Mutational analysis of a minibinder against a NIPSNAP domain-containing protein

Target, NIPSNAP domain-containing protein: MTIYELRVYTTVPGRMPALLARFENHTLKLFEKHGIEQVGFWTTLVGPNCGNELTYLLKWDSLADREKKFNAFSLDPAWLEAKGESERDGAINERVASSFLTPTQFSRLQ

Starting minibinder: MTEAEAKAKYGSPDVTYKEFEVEDDPDLYKVIYFYDQKSKTGDIIIVHVYKDGSVDVYTTEDEAA

Backbone model:
């Protein structure tokens, strides 16, 4: 059964550029390498945490599929290096939230 | 820590959880997700249960990409 994972990062003030650079230069390519399907990435135009929020949606075949692929990504030496370099000047995120979702019958995205 | 100890520590009547077995890993046997409906952080606690009976515990914060 298809699972979506909604991930919402709230950055430390001033660190949004570092977060976006890490995604563009490292994270997206590593997601591709590990077969992680990317649905979309958004910043908040108007709303809470505007300027310091990245929202994105990943798609999984199951929770088991998620754990296998995300664990492999998390242990990838290239990822560990990129994360370490990006956080050399301190933490990027002050809060990370994740929700695992299933589509309703009426969703256009199944 | 053991699986039983993890369930005692993170589980309660107010905690939603999902668990599933992992069949194609040499060491990892089961994964358990806990979410406390009363949590102010909103973190999901992710427990990896290994075949030797040990566990590792992660949060969604630990998994920030």
């Amino acid at each position: 059964m298809t699972i979506y994972e909604l991930r919402v990062y709230t950055t430390v003030p001033g660190r949004m550029p570092a977060l976006l650079a890490r995604f563009e230069n490292h994270t997206l390519k590593l997601f591709e390498k590990h077969g992680i399907e990317q649905v979309g990435f958004w910043t908040t135009l108007v709303g809470p945490n505007c300027g310091n929020e990245l929202t994105y949606l990943l798609k999984w075949d199951s929770l088991a599929d998620r754990e296998k692929k995300f664990n492999a990504f998390s242990l990838d030496p290239a990822w560990l290096e990129a994360k370490g370099e990006s956080e050399r000047d301190g933490a990027i995120n002050e809060r990370v939230a994740s929700s695992f979702l299933t589509p309703t019958q009426f969703s256009r995205l199944q | 820590m053991t699986e039983a100890e993890a369930k005692a520590k993170y589980g309660s009547p107010d905690v939603t959880y999902k668990e599933f077995e992992v069949e194609d890993d040499p060491d990892l046997y089961k994964v358990i997700y806990f979410y406390d409906q009363k949590s102010k952080t909103g973190d999901i606690i992710i427990v990896h249960v290994y075949k030797d009976g040990s566990v590792d515990v992660y949060t969604t914060e630990d998994e920030a990409a």

All structures are computed models, and all effects on binding are predicted from them rather than measured.

In the first step, the binder bearing p.Thr41Asp/p.Ala64Asp is predicted to engage the target about as tightly as the starting design does. Loop residue 41 exchanges a backbone hydrogen bond to target Arg95 for a salt bridge. Position 64, previously in marginal contact, pairs with target Arg22 and Lys83 but approaches the like-charged Glu87. The pose shifts and binder Phe20 and Val31 lose packing, which may offset the gains. The starting sequence remains the working design.

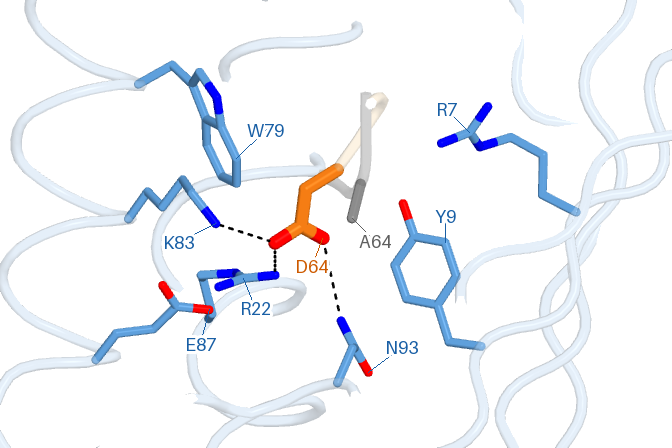
p.Ala64Asp near target Arg22, Trp79, Lys83 and Glu87, with the old side chain gray, the new one orange and target residues blue. Each close-up shows one of several predicted models, with close polar atoms joined by dashes; a bond that most other predictions lack is treated as absent in the text.

The p.Phe20Val/p.Tyr33Gly/p.Asp62Arg variant is predicted to be a worse binder than the working design. It cannot be placed reliably on the target. Removing the strand aromatics Phe20 and Tyr33, which both cover target Leu63 and Glu67, is a plausible cause, although no mutation is isolated.

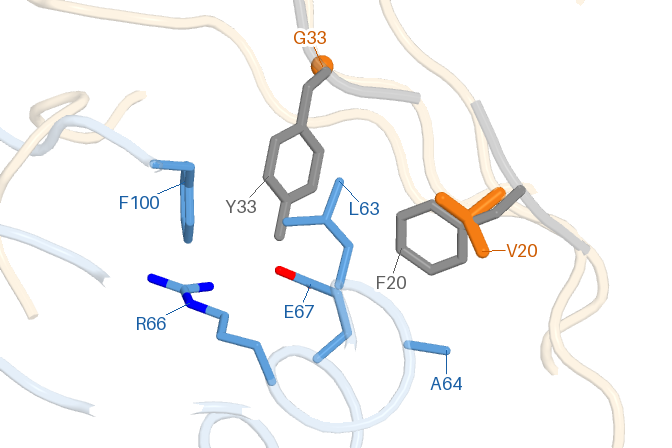
p.Tyr33Gly/p.Phe20Val overlaid on the earlier pose, near target Leu63, Glu67 and Phe100.

For the p.Asp24Trp variant, the predicted strength of binding grows. This loop position gives up a salt bridge to target Lys68 and instead lies against Lys68 and Asn71. The broad indole may bury enough surface to outweigh the ion pair. The mutation is carried forward.

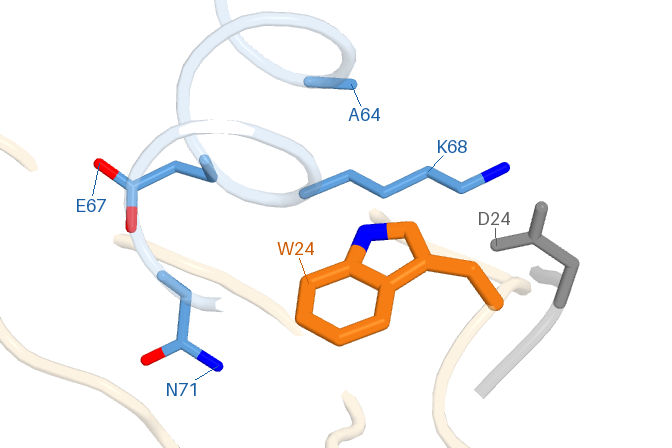
p.Asp24Trp beside target Lys68 and Asn71.

In the p.Trp24Asp/p.Tyr35Asp/p.Glu63Gln variant, the modelled interaction is weakened. Position 24 loses its packing without recovering the salt bridge, and loop residue 63 trades its ion pair with target Arg66 for a hydrogen bond. Binder residue 35 has no lasting target contact in either form, though aspartate may suit its strand poorly. The set is discarded.

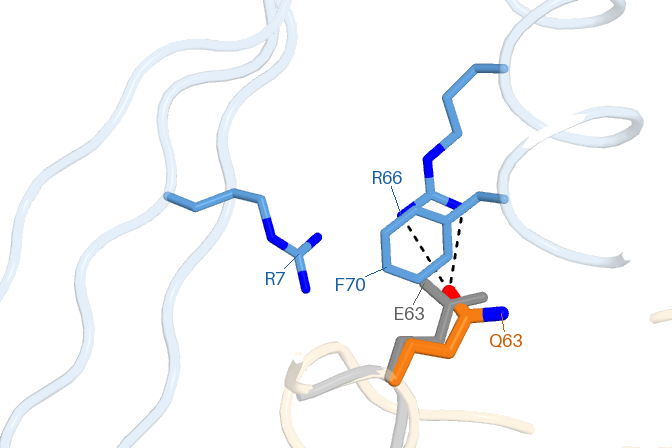
p.Glu63Gln among target Arg7, Arg66 and Phe70.

The p.Lys18Ile/p.Glu63Gln variant shows better predicted binding and becomes the working design. Gln63 again hydrogen-bonds to target Arg66 and retains the contacts with Arg7 and Phe70, while strand residue 18 only grazes target Leu63 before and after. The neutral amide may relieve repulsion from target Glu67, which lies near binder Glu63 in the starting model.

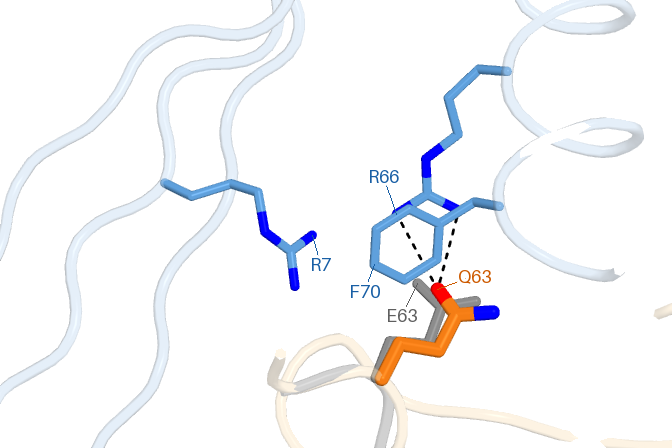
p.Glu63Gln with target Arg7, Arg66 and Phe70.

The binder bearing p.Glu21Leu/p.Gln63Trp is expected to engage the target less tightly than the working design does. Trp63 spreads over target Arg66, Phe70, Ser98 and Phe100 but forfeits the hydrogen bond to Arg66, and binder Thr60 loses its hold on target Val96 and Ser98. The bulky ring may displace the loop. Strand residue 21 stays peripheral.

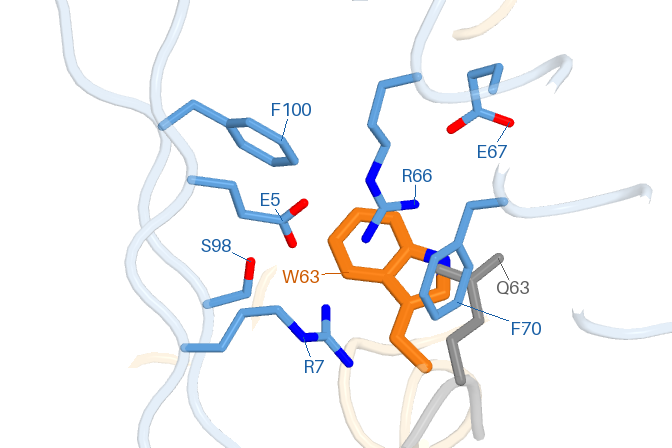
p.Gln63Trp near target Arg66, Phe70, Ser98 and Phe100.

The p.Tyr33His/p.Ala64Asn/p.Ala65Trp variant is predicted to be a far worse binder, and no dependable binding mode emerges. In the working design, Tyr33 hydrogen-bonds to target Glu67, Ala64 rests on target Val96, and the C-terminal Ala65 nestles against target Phe31, Phe73 and Trp79, its backbone bonded to Tyr9, Arg22 and Thr27. Tryptophan probably overfills that pocket, although the other mutations may contribute.

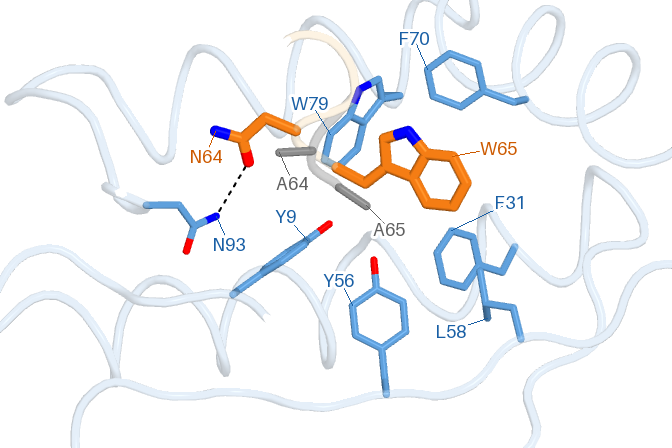
p.Ala65Trp/p.Ala64Asn with target Tyr9, Phe31, Trp79 and Asn93.

For the p.Ile46Tyr variant, computed binding strength grows. Isoleucine on the third strand only brushes target Arg66 and Glu67, whereas tyrosine reaches target Phe100, suggesting favorable aromatic packing. Binder Thr60 also gains packing with target Val96 and Ala97 while losing a hydrogen bond to the Val96 backbone. Tyr46 is kept.

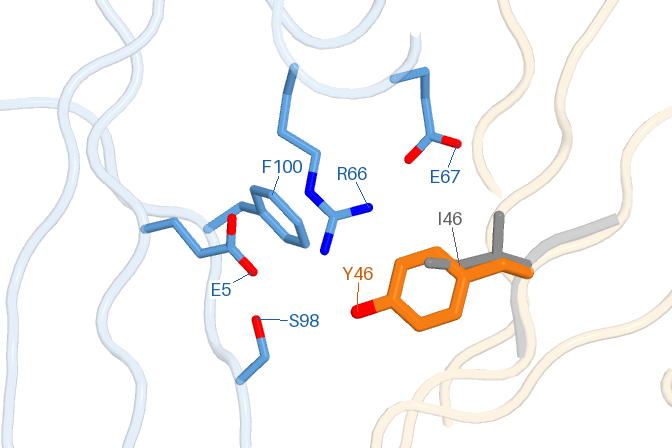
p.Ile46Tyr near target Arg66, Glu67 and Phe100.

In the p.Gln63Glu variant, the predicted interaction is greatly weakened. Glutamate restores the salt bridge to target Arg66 and keeps the Arg7 and Phe70 contacts, so the contacts do not explain the loss. A charge may be costly to bury here, and glutamine stays.

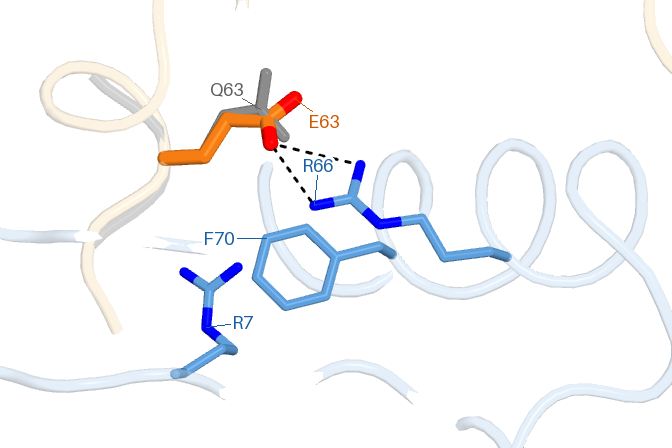
p.Gln63Glu among target Arg7, Arg66 and Phe70.

The p.Glu21Tyr/p.Val31Tyr/p.Asp62Gln variant shows much poorer predicted binding. Tyr31, on the second strand, meets target Glu67 as valine does, while positions 21 and 62 lose their faint contacts. Binder Trp24 parts from target Asn71, and binder Ala65 from target Trp79, perhaps because added bulk alters how the binder sits.

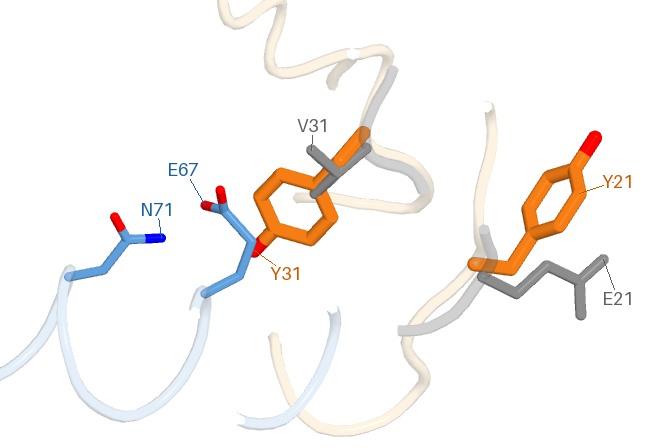
p.Val31Tyr/p.Glu21Tyr with target Glu67 and Asn71.

The binder bearing p.Gly11Lys/p.Thr16Ser/p.Trp24Asp is predicted to engage the target more tightly than the working design does. Asp24 replaces the indole packing with a backbone hydrogen bond to target Lys68, and binder His48 now contacts target Asn71. Positions 11 and 16 have no persistent target contact before or after. Since tryptophan alone earlier outperforms aspartate, the source of the gain is unclear. All three mutations are adopted.

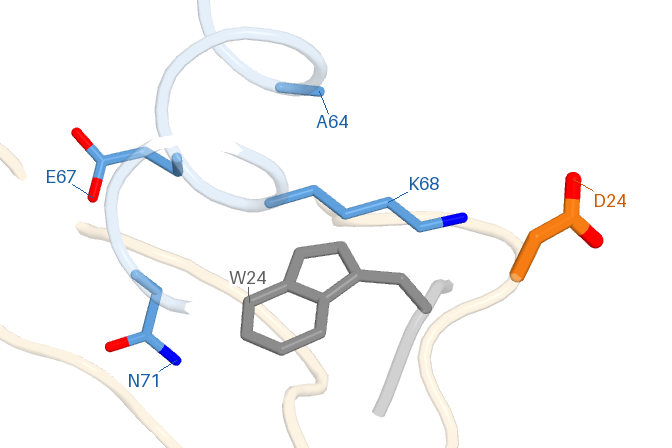
p.Trp24Asp beside target Lys68 and Asn71.

The p.Tyr46Ile/p.His48Asn variant is computed to be a far worse binder than the new working design. The third strand loses both the Tyr46 contact with target Phe100 and the His48 hydrogen bond to target Glu67, and binder Thr60 loses packing on target Val96 and Ala97. The smaller side chains appear unable to span the gap.

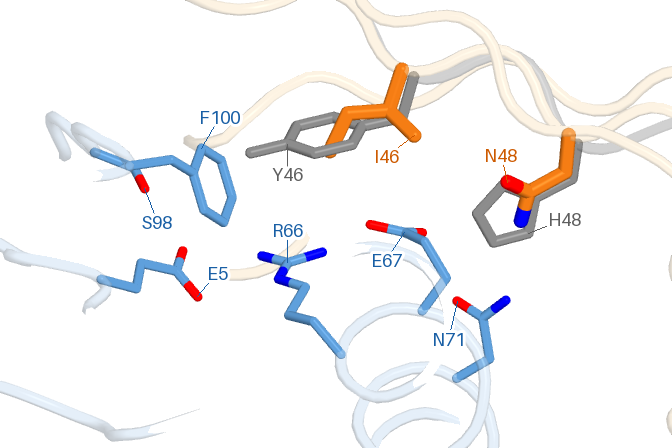
p.Tyr46Ile/p.His48Asn near target Glu67, Asn71 and Phe100.

For the p.Phe20Tyr/p.Gln63Ala/p.Ala65Gln variant, predicted binding strength shrinks sharply. Its placement is uncertain, so new contacts cannot be assigned. Ala63 lacks the amide that bonds to target Arg66, Gln65 may crowd the aromatic pocket, and Tyr20 adds a hydroxyl to a ring that lay against the target helix.

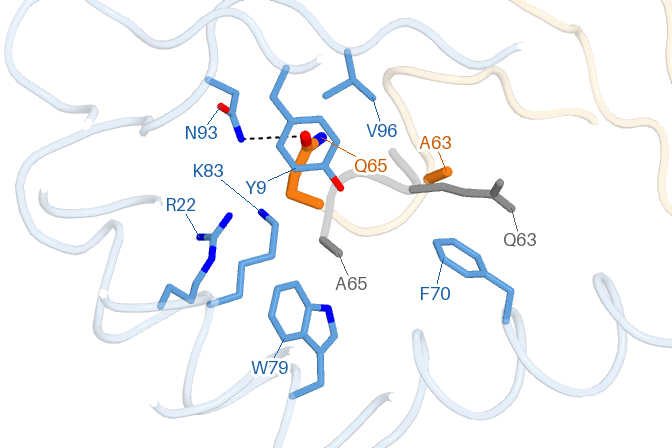
p.Ala65Gln/p.Gln63Ala with target Tyr9, Arg22, Phe70 and Trp79.

In the p.Leu28Asn/p.Tyr46Arg/p.Ala65Asn variant, the modelled interaction is much weakened. Arg46 leaves target Phe100 for a salt bridge with Glu67, close to the positive Arg66. Asn65 gains hydrogen bonds to target Arg7, Tyr9 and Tyr56 but loses Thr27 and Phe31, and loop residue 28 loses a slight contact with target Asn71. The new polar bonds apparently fail to compensate.

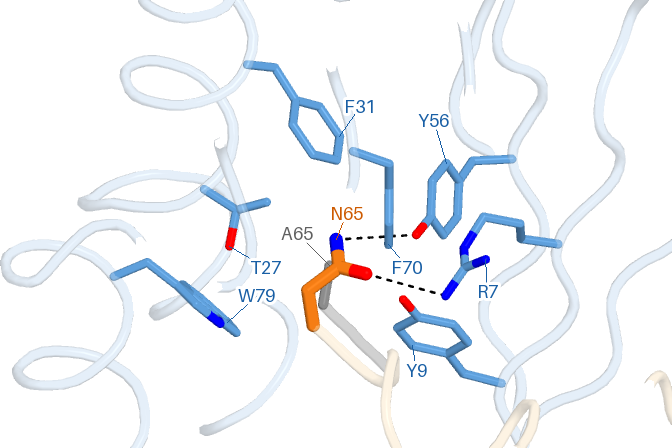
p.Ala65Asn among target Arg7, Tyr9, Thr27, Phe31 and Tyr56.

The p.Tyr33Arg variant shows far poorer predicted binding and has no well-defined pose. Tyrosine lies against target Leu63, Glu67 and Phe100 while hydrogen-bonding to Glu67. Arginine could in principle pair with that glutamate, but probably cannot replace the ring on this partly hydrophobic surface.

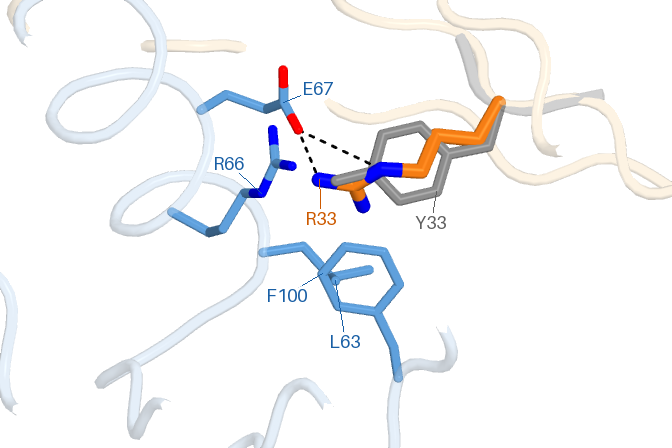
p.Tyr33Arg with target Leu63, Arg66, Glu67 and Phe100.

The binder bearing p.Tyr46Asn is expected to engage the target less tightly than the working design does. A hydrogen bond to target Glu67 replaces the packing on Phe100, and binder Asp24 loses its bond to target Lys68. This single mutation supports the inference that position 46 benefits from an aromatic ring.

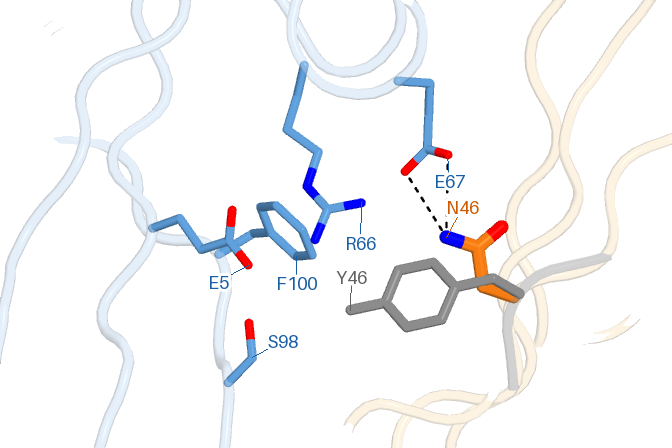
p.Tyr46Asn near target Glu67 and Phe100.

The p.Glu61Ala/p.Asp62Lys/p.Gln63Phe variant is predicted to be a worse binder than the working design. Loop positions 61 and 62 make little contact either way. Phe63 keeps target Arg7 and Phe70 but cannot hydrogen-bond to Arg66, a possible liability shared with tryptophan. Binder Asp24 and His48 also lose contact with target Lys68 and Asn71, respectively.

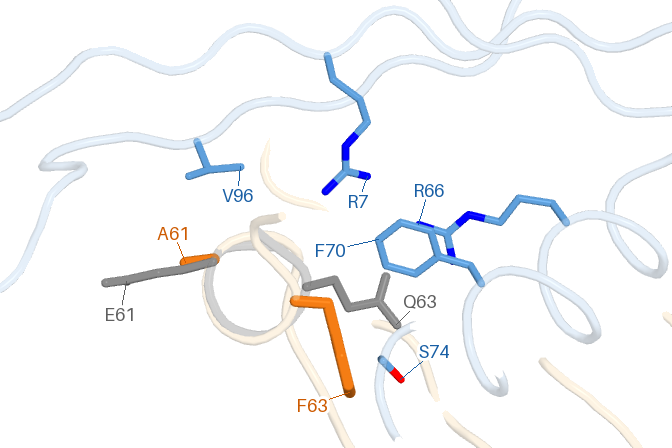
p.Gln63Phe/p.Glu61Ala near target Arg7, Arg66, Phe70 and Val96.

For the p.Phe20Tyr/p.Ala65Gln variant, computed binding strength shrinks greatly. Tyr20 retains target Leu63 but loses Ala64 and Glu67. Gln65 touches target Tyr9 and Arg22 but no longer Phe31, Phe73 or Trp79, and binder Gln63 loses its backbone bond to target Arg7. The terminus seems to be pushed from its pocket, although the mutations' effects are not separated.

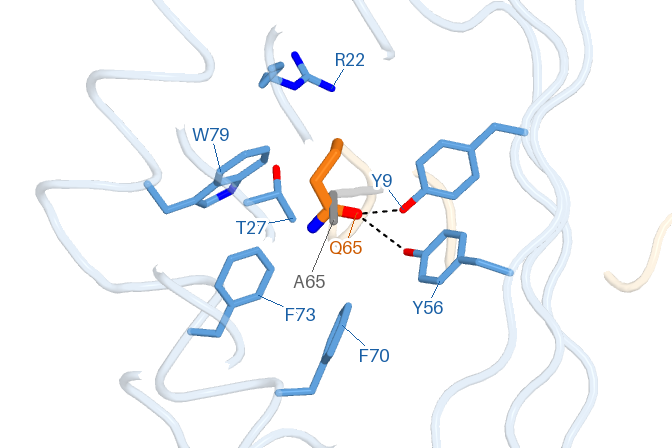
p.Ala65Gln with target Tyr9, Arg22, Phe73 and Trp79.

The best design overall carries p.Gly11Lys/p.Thr16Ser/p.Lys18Ile/p.Ile46Tyr/p.Glu63Gln, with position 24 back at aspartate. Its interface is confidently modelled, and it is predicted to bind far better than the start.

Final sequence: MTEAEAKAKYKSPDVSYIEFEVEDDPDLYKVIYFYDQKSKTGDIIYVHVYKDGSVDVYTTEDQAA

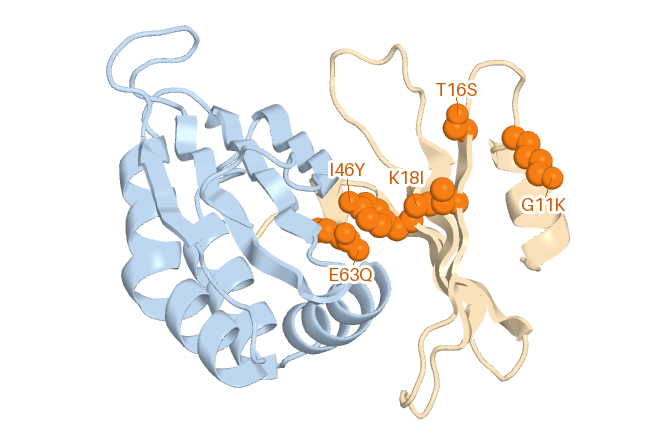
The final complex, with the target pale blue, the binder pale orange and side chains that differ from the start as orange spheres.

The predictions favor a binder whose strands present aromatic rings to target Leu63, Glu67 and Phe100. Tyr33 and Tyr46 have the clearest support, from single mutations, while Phe20, Val31 and the hydrogen-bonding His48 complete this face. In the binder's tail, they favor Thr60 against target Val96 to Ser98, a neutral glutamine at 63 bonding to target Arg66, and a small alanine at 65 that fits among target Phe31, Phe73 and Trp79 with its backbone anchored. Binder position 24 accepts tryptophan or aspartate, depending on context.

The predictions disfavor replacing either tyrosine with a charged or smaller residue, and placing glutamate at 63. Large rings at 63 and bigger side chains at 65 also fare poorly, though these appear only alongside other mutations. An added salt bridge or hydrogen bond does not reliably improve predicted binding, especially when it comes at the expense of packing.